Review of a minibinder against a DUF1993 domain-containing protein

The starting design is a helical minibinder of 84 residues, and the prediction finds no reliable way to seat it on its target, a DUF1993 domain-containing protein. All structures and binding outcomes here are computed, and none is measured.

Target sequence: MAISLYDASIPSYIQALGAASAILKKAETWAAERKIDASVLINARLAPDMLPLKRQIQIATDGAKGVGARLSQSENPRYEDNEETFDDLQARIAKTVAFLKGLDKAAFDGSETRPISLQLGPNKVEFPTGTAYVTGFATANFFFHIAATYMILRENGLDIGKRDYIGAQL

Starting binder sequence: DKDVDSMSDEELFTRAAYMMLRAIRLYKKAKSGSKDITELYFEIWIYYREFKRKAFKGDTKAAKKAFRKMREYLEKFEEAIKNQ

A model of the two together, with the target as the first chain:
Amino acid sequence: MAISLYDASIPSYIQALGAASAILKKAETWAAERKIDASVLINARLAPDMLPLKRQIQIATDGAKGVGARLSQSENPRYEDNEETFDDLQARIAKTVAFLKGLDKAAFDGSETRPISLQLGPNKVEFPTGTAYVTGFATANFFFHIAATYMILRENGLDIGKRDYIGAQL
Amino acid sequence: DKDVDSMSDEELFTRAAYMMLRAIRLYKKAKSGSKDITELYFEIWIYYREFKRKAFKGDTKAAKKAFRKMREYLEKFEEAIKNQ
């Protein structure tokens, strides 16, 4: 039995976004307890030429909602990239999760073989099928940014581990 | 140097983070084609990471030493940008 593209993407993206939200809450509490300005963590980077924490969340949420919108043929919500606080990042995650939870699983029928096109910066990228889109690019890109979120905060001293990144009861 | 010795661990951490954010901002403005500027920029980062590593271990003396090296490289970096 083949797994649907809905089942191969949306539930795991929602779980990972929930895990990221929990990690961000720990980061906010940790910073407050130590009297560290929240902007220190929000603008922190894993390497000096890598994107800061806020951009990791922005890109991860854009990736998740993009998969949901493209595979279900729904309107893809447009978000401004203007987050500056933990509350802003939480709001972005929350509206992304709400959008994903509102998608109809049945609307994903046929997406496995349908061509997918998207704009990645200056480049228009085309995938011959939704399967190629999800399995060859979208999931890897999404989890890259979720993992970067975890790693930036762990490197700064948060007491988080693999279970926090996964987010499931194990 | 005396100001570093008097800082709390939290003050040092916040100050080091702001120094690194300043370096990032300056590097973005300073076109990345210069080898010398790029090398100084990454030295700031190396000592920032060493500072955090030593601070998390509770090695305050080594953390302050790394902080001073970070500041030294930030000053060299700012001077190099000024002379660009």

Each candidate is made from the parent sequence, meaning the best design up to that point, and is compared with it. Mutations are always in the binder.

The first candidate is F42W, in the binder's third helix. By the model's reckoning, it is about as good a binder as the parent sequence. Tryptophan offers a larger aromatic surface than phenylalanine, but the binder has no dependable placement with either, so there are no contacts to interpret. The starting design remains the parent.

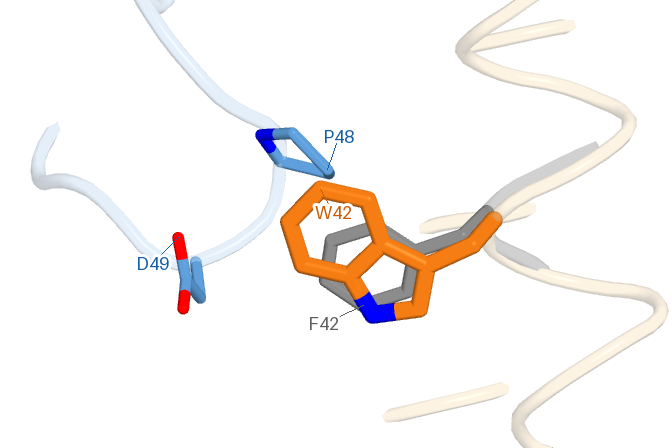
F42W near target Pro48 and Asp49, with the old side chain in gray, the new one in orange and the target's residues in blue. Only one of the repeated predictions is pictured each time, with dashes for its possible hydrogen bonds; only those that persist from model to model count as bonds in the text.

Y41L changes the neighboring position, and its predicted effect on binding is favorable. Where the design with Tyr41 has no settled position, this one docks with Leu41 against Pro48, in a loop of the target. A proline ring offers a small nonpolar surface, and a compact leucine plausibly fits it better than a long tyrosine with a polar tip. Y41L is carried forward.

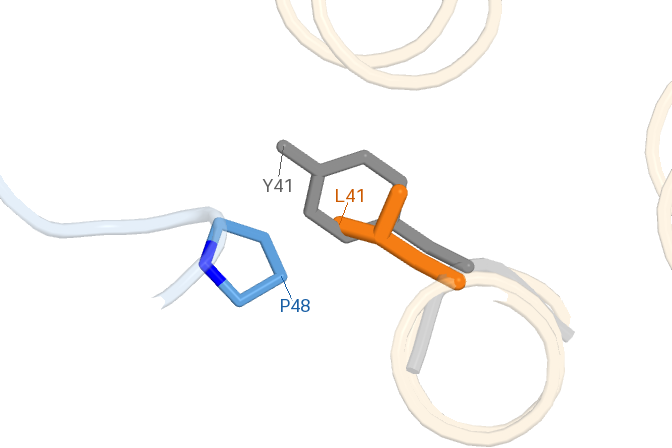
Y41L beside target Pro48.

With I24S, in the second helix, the binder is expected to hold the target more loosely. Ile24 rests against the target's Arg45 and Pro48, whereas with Ser24 the whole placement becomes uncertain. Serine is small and polar, so the likely cost is the hydrocarbon surface that covers the proline ring and the stem of the arginine. Ile24 stays.

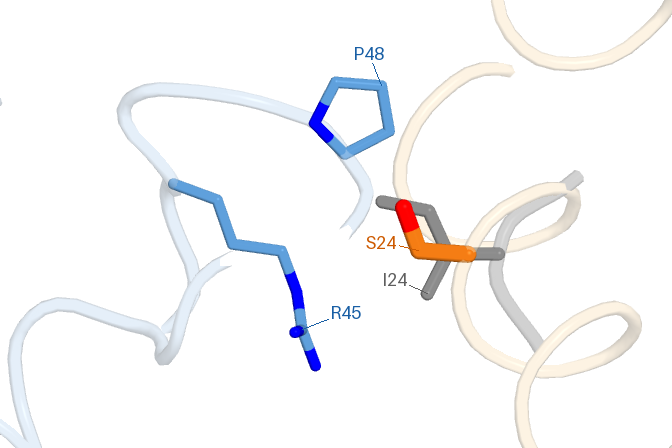
I24S with target Arg45 and Pro48.

T14N, earlier in the same helix, outperforms the parent sequence in the prediction. Thr14 only grazes target Ile36. Asn14 lies against that residue and hydrogen-bonds to the backbone of Lys35 and Asp37, although the binder's Phe13 loses contact with target Trp30. A loop can leave backbone groups free for a partner, and the asparagine amide, which both donates and accepts hydrogen bonds, appears well suited to them. T14N joins Y41L in the parent.

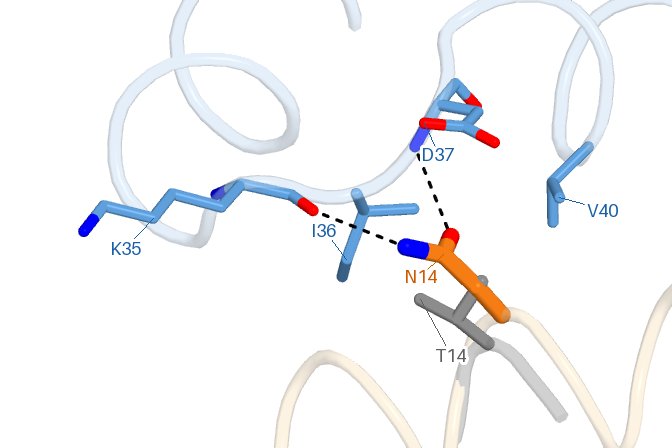
T14N with target Lys35, Ile36, Asp37 and Val40.

Following Y18N, predicted binding is much weaker. Tyr18, one helical turn from Asn14, hydrogen-bonds to the target's Asp37 and Ser39 while lying against Asp37 and Val40. Asn18 makes no lasting contact. Asparagine can form hydrogen bonds too, but it probably falls short of these partners, and it has no ring to cover the valine. The parent keeps Tyr18.

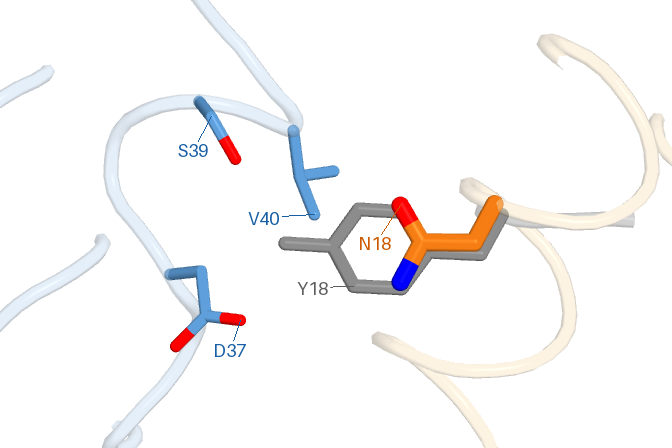
Y18N with target Asp37, Ser39 and Val40.

According to the prediction, the N14K candidate binds far worse than the parent sequence. Asn14 ties the binder to the backbone of target Lys35 and Asp37, and with Lys14 the model can no longer place the binder reliably. A lysine might seem a natural partner for Asp37, but its long, flexible, donor-only side chain is presumably a poor substitute for a short amide. The mutation is dropped.

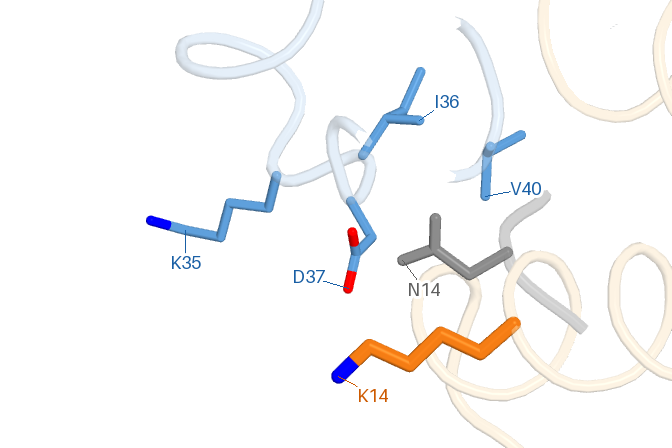
N14K with target Lys35, Ile36, Asp37 and Val40.

The next candidate combines F42W and W45H in the third helix, and the model rates it a stronger binder than the parent sequence. Trp42 lies against target Pro48, as Phe42 does. Trp45 touches Ala47 and Pro48, while the smaller His45 keeps only Pro48. Aromatic faces pair well with proline, and shifting the bulk from one position to the other may improve the fit, though the contacts show no clear gain.

Neither mutation can take the credit alone. F42W is neutral in the starting design, but that design has no settled interface, and W45H is not tested by itself. Both are carried forward.

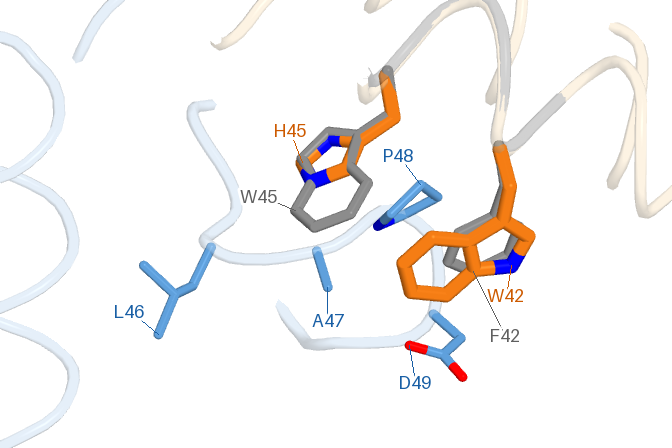
F42W and W45H with target Leu46, Ala47, Pro48 and Asp49.

For I24Y, the computed effect on binding is unfavorable. Tyr24 meets the same target residues as Ile24, namely Arg45 and Pro48. Elsewhere, the binder's His45 gains a hydrogen bond to the backbone of target Leu46 and touches Ala47, and the binder's Lys28 is no longer near the like charge of target Arg45. These changes look helpful, so the contacts do not explain the result. A large ring may simply fit less well than a branched aliphatic group, and Ile24 is retained.

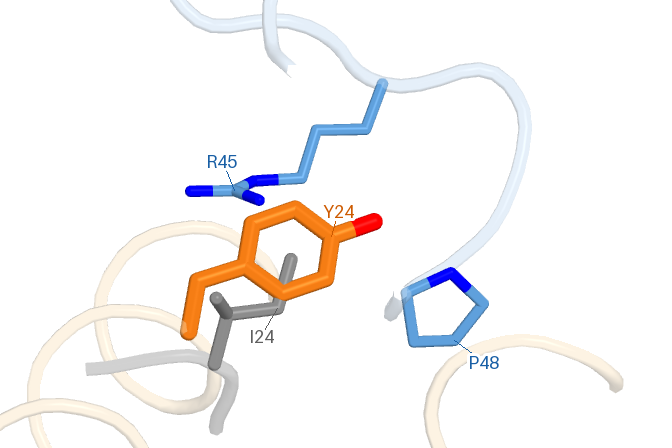
I24Y with target Arg45 and Pro48.

With N14L, the modelled grip on the target is much looser. Leu14 touches target Asp37 but cannot make the backbone hydrogen bonds of Asn14. The binder's Tyr18 also loses its contact with Asp37 and its hydrogen bonds to Asp37 and Ser39. New contacts, from binder His45 to target Leu46 and Ala47 and from binder Phe56 to target Trp30, do not compensate. Leucine is close to asparagine in size, which suggests that the polar amide is what counts. Asn14 stays.

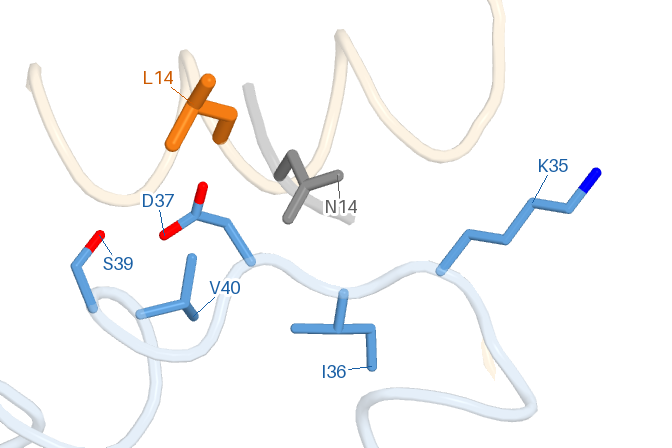
N14L with target Lys35, Ile36, Asp37, Ser39 and Val40.

N14T restores the starting residue and underperforms the parent sequence in the prediction. Thr14 only brushes target Ile36 and Val40, and the backbone hydrogen bonds are gone. The binder's Tyr18 no longer lies against Asp37, while its Glu10 picks up a contact with target Arg34. Polarity alone seems insufficient, perhaps because the threonine hydroxyl sits too near the helix to reach the loop. The parent is unchanged.

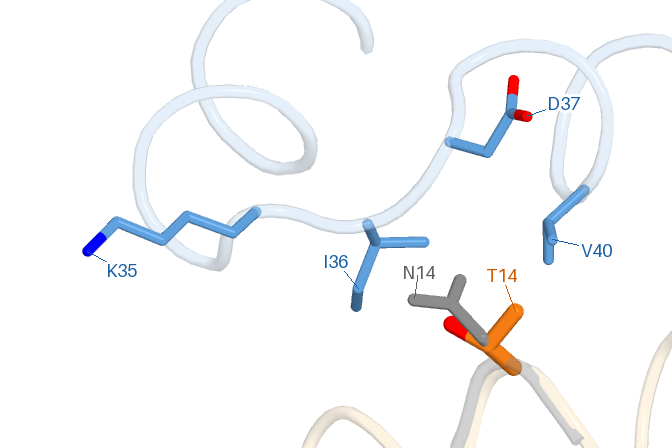
N14T with target Lys35, Ile36, Asp37 and Val40.

Following N14P, the binder is predicted to bind much more weakly. Pro14 gives up the hydrogen bonds of Asn14 and makes only glancing contact with target Val40. The binder's Tyr18 comes away from Asp37 and Val40, while its Phe13 gains contact with Val40 and its Phe56 with target Trp30. Proline has no side-chain amide, and this far into a helix it may also distort the backbone. It is not kept.

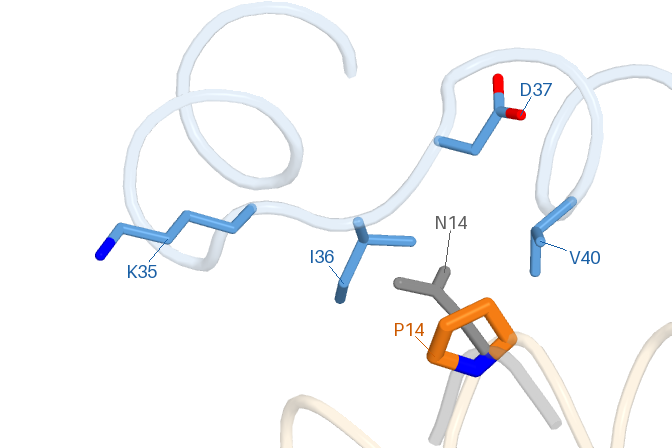
N14P with target Lys35, Ile36, Asp37 and Val40.

According to the prediction, the E10P candidate binds better than the parent sequence. Glu10, near the start of the second helix, only skims the target's Arg34 and Lys35, forming no salt bridge despite its opposite charge. Pro10 sits against Lys35. Proline is generally well tolerated in the first turn of a helix, where it may steady the backbone while offering a nonpolar ring to the lysine's stem. E10P is carried forward.

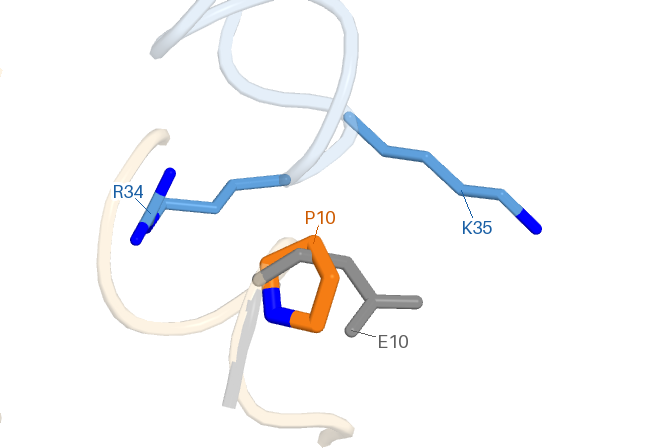
E10P with target Arg34 and Lys35.

By the model's reckoning, A30E binds about as well as the parent sequence. Neither Ala30 nor Glu30, late in the binder's second helix, keeps any contact with the target, so the added charge probably has nothing there to act on. The parent keeps Ala30.

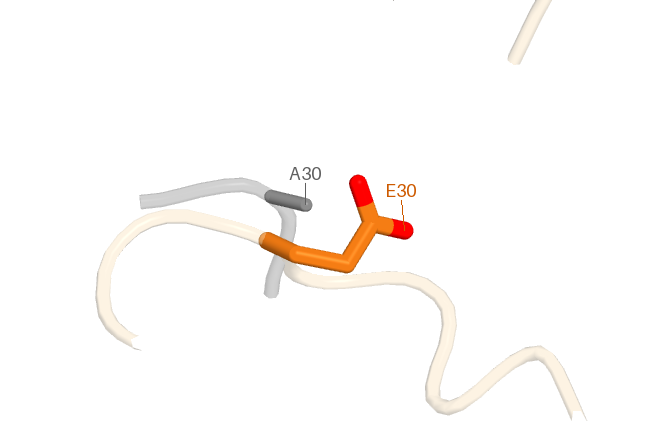
A30E, with no target residue close enough to be drawn.

For I24V, the predicted effect on binding is neutral. Val24 rests against target Arg45 and Pro48 just as Ile24 does, and the binder's Phe13 loses its contact with target Trp30 at no evident cost. Since serine and tyrosine both do worse, this position seems to prefer a medium-sized, branched nonpolar side chain, with one carbon to spare. With no gain on offer, Ile24 stays.

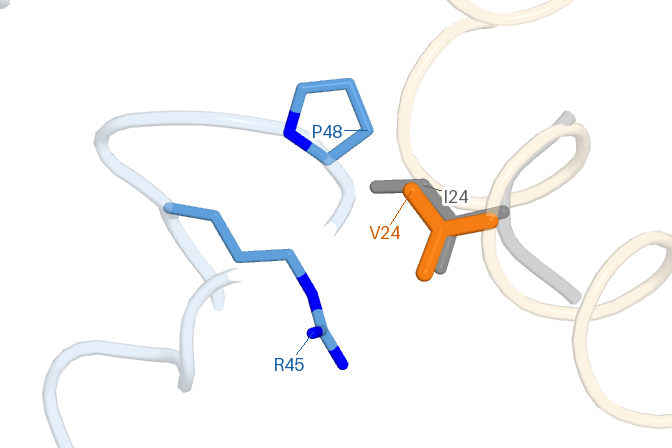
I24V with target Arg45 and Pro48.

With P10E and I81V together, the binder is expected to hold the target more loosely. Glu10 touches target Lys35 as Pro10 does, and position 81, in the fourth helix, stays clear of the target as either isoleucine or valine. The contacts therefore do not account for the drop. Losing the proline is a plausible cause, since E10P helps on its own, but an effect of I81V on the fold cannot be excluded. Neither is kept.

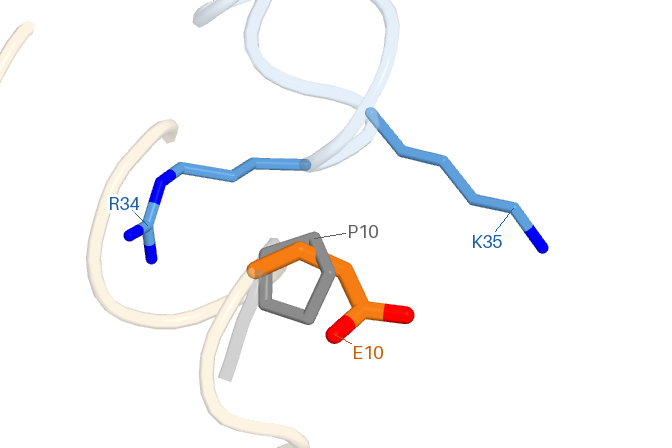
P10E with target Arg34 and Lys35.

K28E, in the second helix, roughly matches the parent sequence in predicted binding. Lys28 puts a positive charge close to target Arg45, and Glu28 turns that pairing into a salt bridge, while the binder's Phe13 loses contact with target Trp30. Salt bridges exposed to water often contribute little, which may be the case here, or the two changes may offset each other. Lys28 remains.

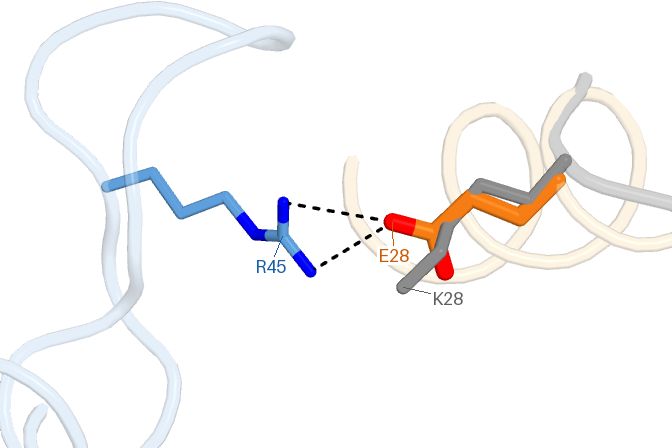
K28E with target Arg45.

The best design overall is the E10P candidate, which carries E10P, T14N, Y41L, F42W and W45H. It is predicted to bind far better than the starting design, and its interface is modelled with confidence.

Final binder sequence: DKDVDSMSDPELFNRAAYMMLRAIRLYKKAKSGSKDITELLWEIHIYYREFKRKAFKGDTKAAKKAFRKMREYLEKFEEAIKNQ

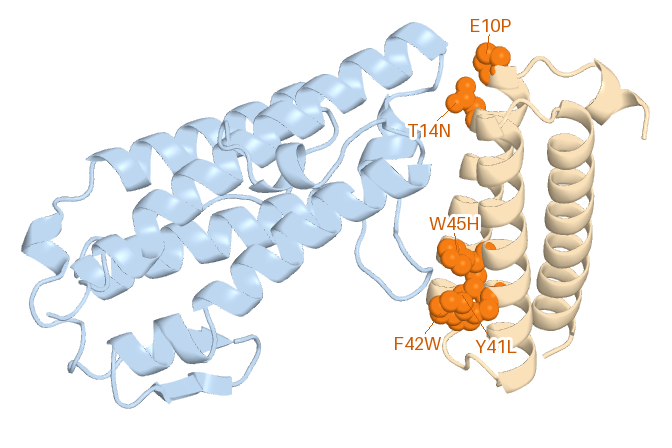
The whole final complex, with the target in pale blue, the binder in pale orange and the side chains that differ from the start as orange spheres.

Against this target, the predictions favor a binder that engages two loop regions. At the target's Lys35 to Asp37 loop and the helix after it, they favor asparagine at binder position 14 for backbone hydrogen bonds, and tyrosine at 18 to reach Asp37 and Ser39 while covering Val40. Proline is preferred to glutamate at 10, against Lys35. Around target Pro48, they favor a largely nonpolar cluster of isoleucine or valine at binder position 24, leucine at 41, and the pair Trp42 and His45.

Other contacts complete the modelled interface, though no mutation tests them. Binder Phe13 meets target Trp30, Ile36 and Val40, binder Ala17 meets Val40, and binder Leu21 meets Asn43. Binder Lys52 forms a salt bridge with target Glu155 and a hydrogen bond to Asn156, and binder Phe56 lies against Asn156 and Gly157.

The predictions weigh most heavily against lysine, leucine or proline at binder position 14 and asparagine at 18. They also disfavor threonine at 14, and serine or tyrosine at 24. Glutamate at 28 or 30 brings no predicted gain, even where it forms a salt bridge, so the computed preference is for side chains whose reach and shape suit the two loops.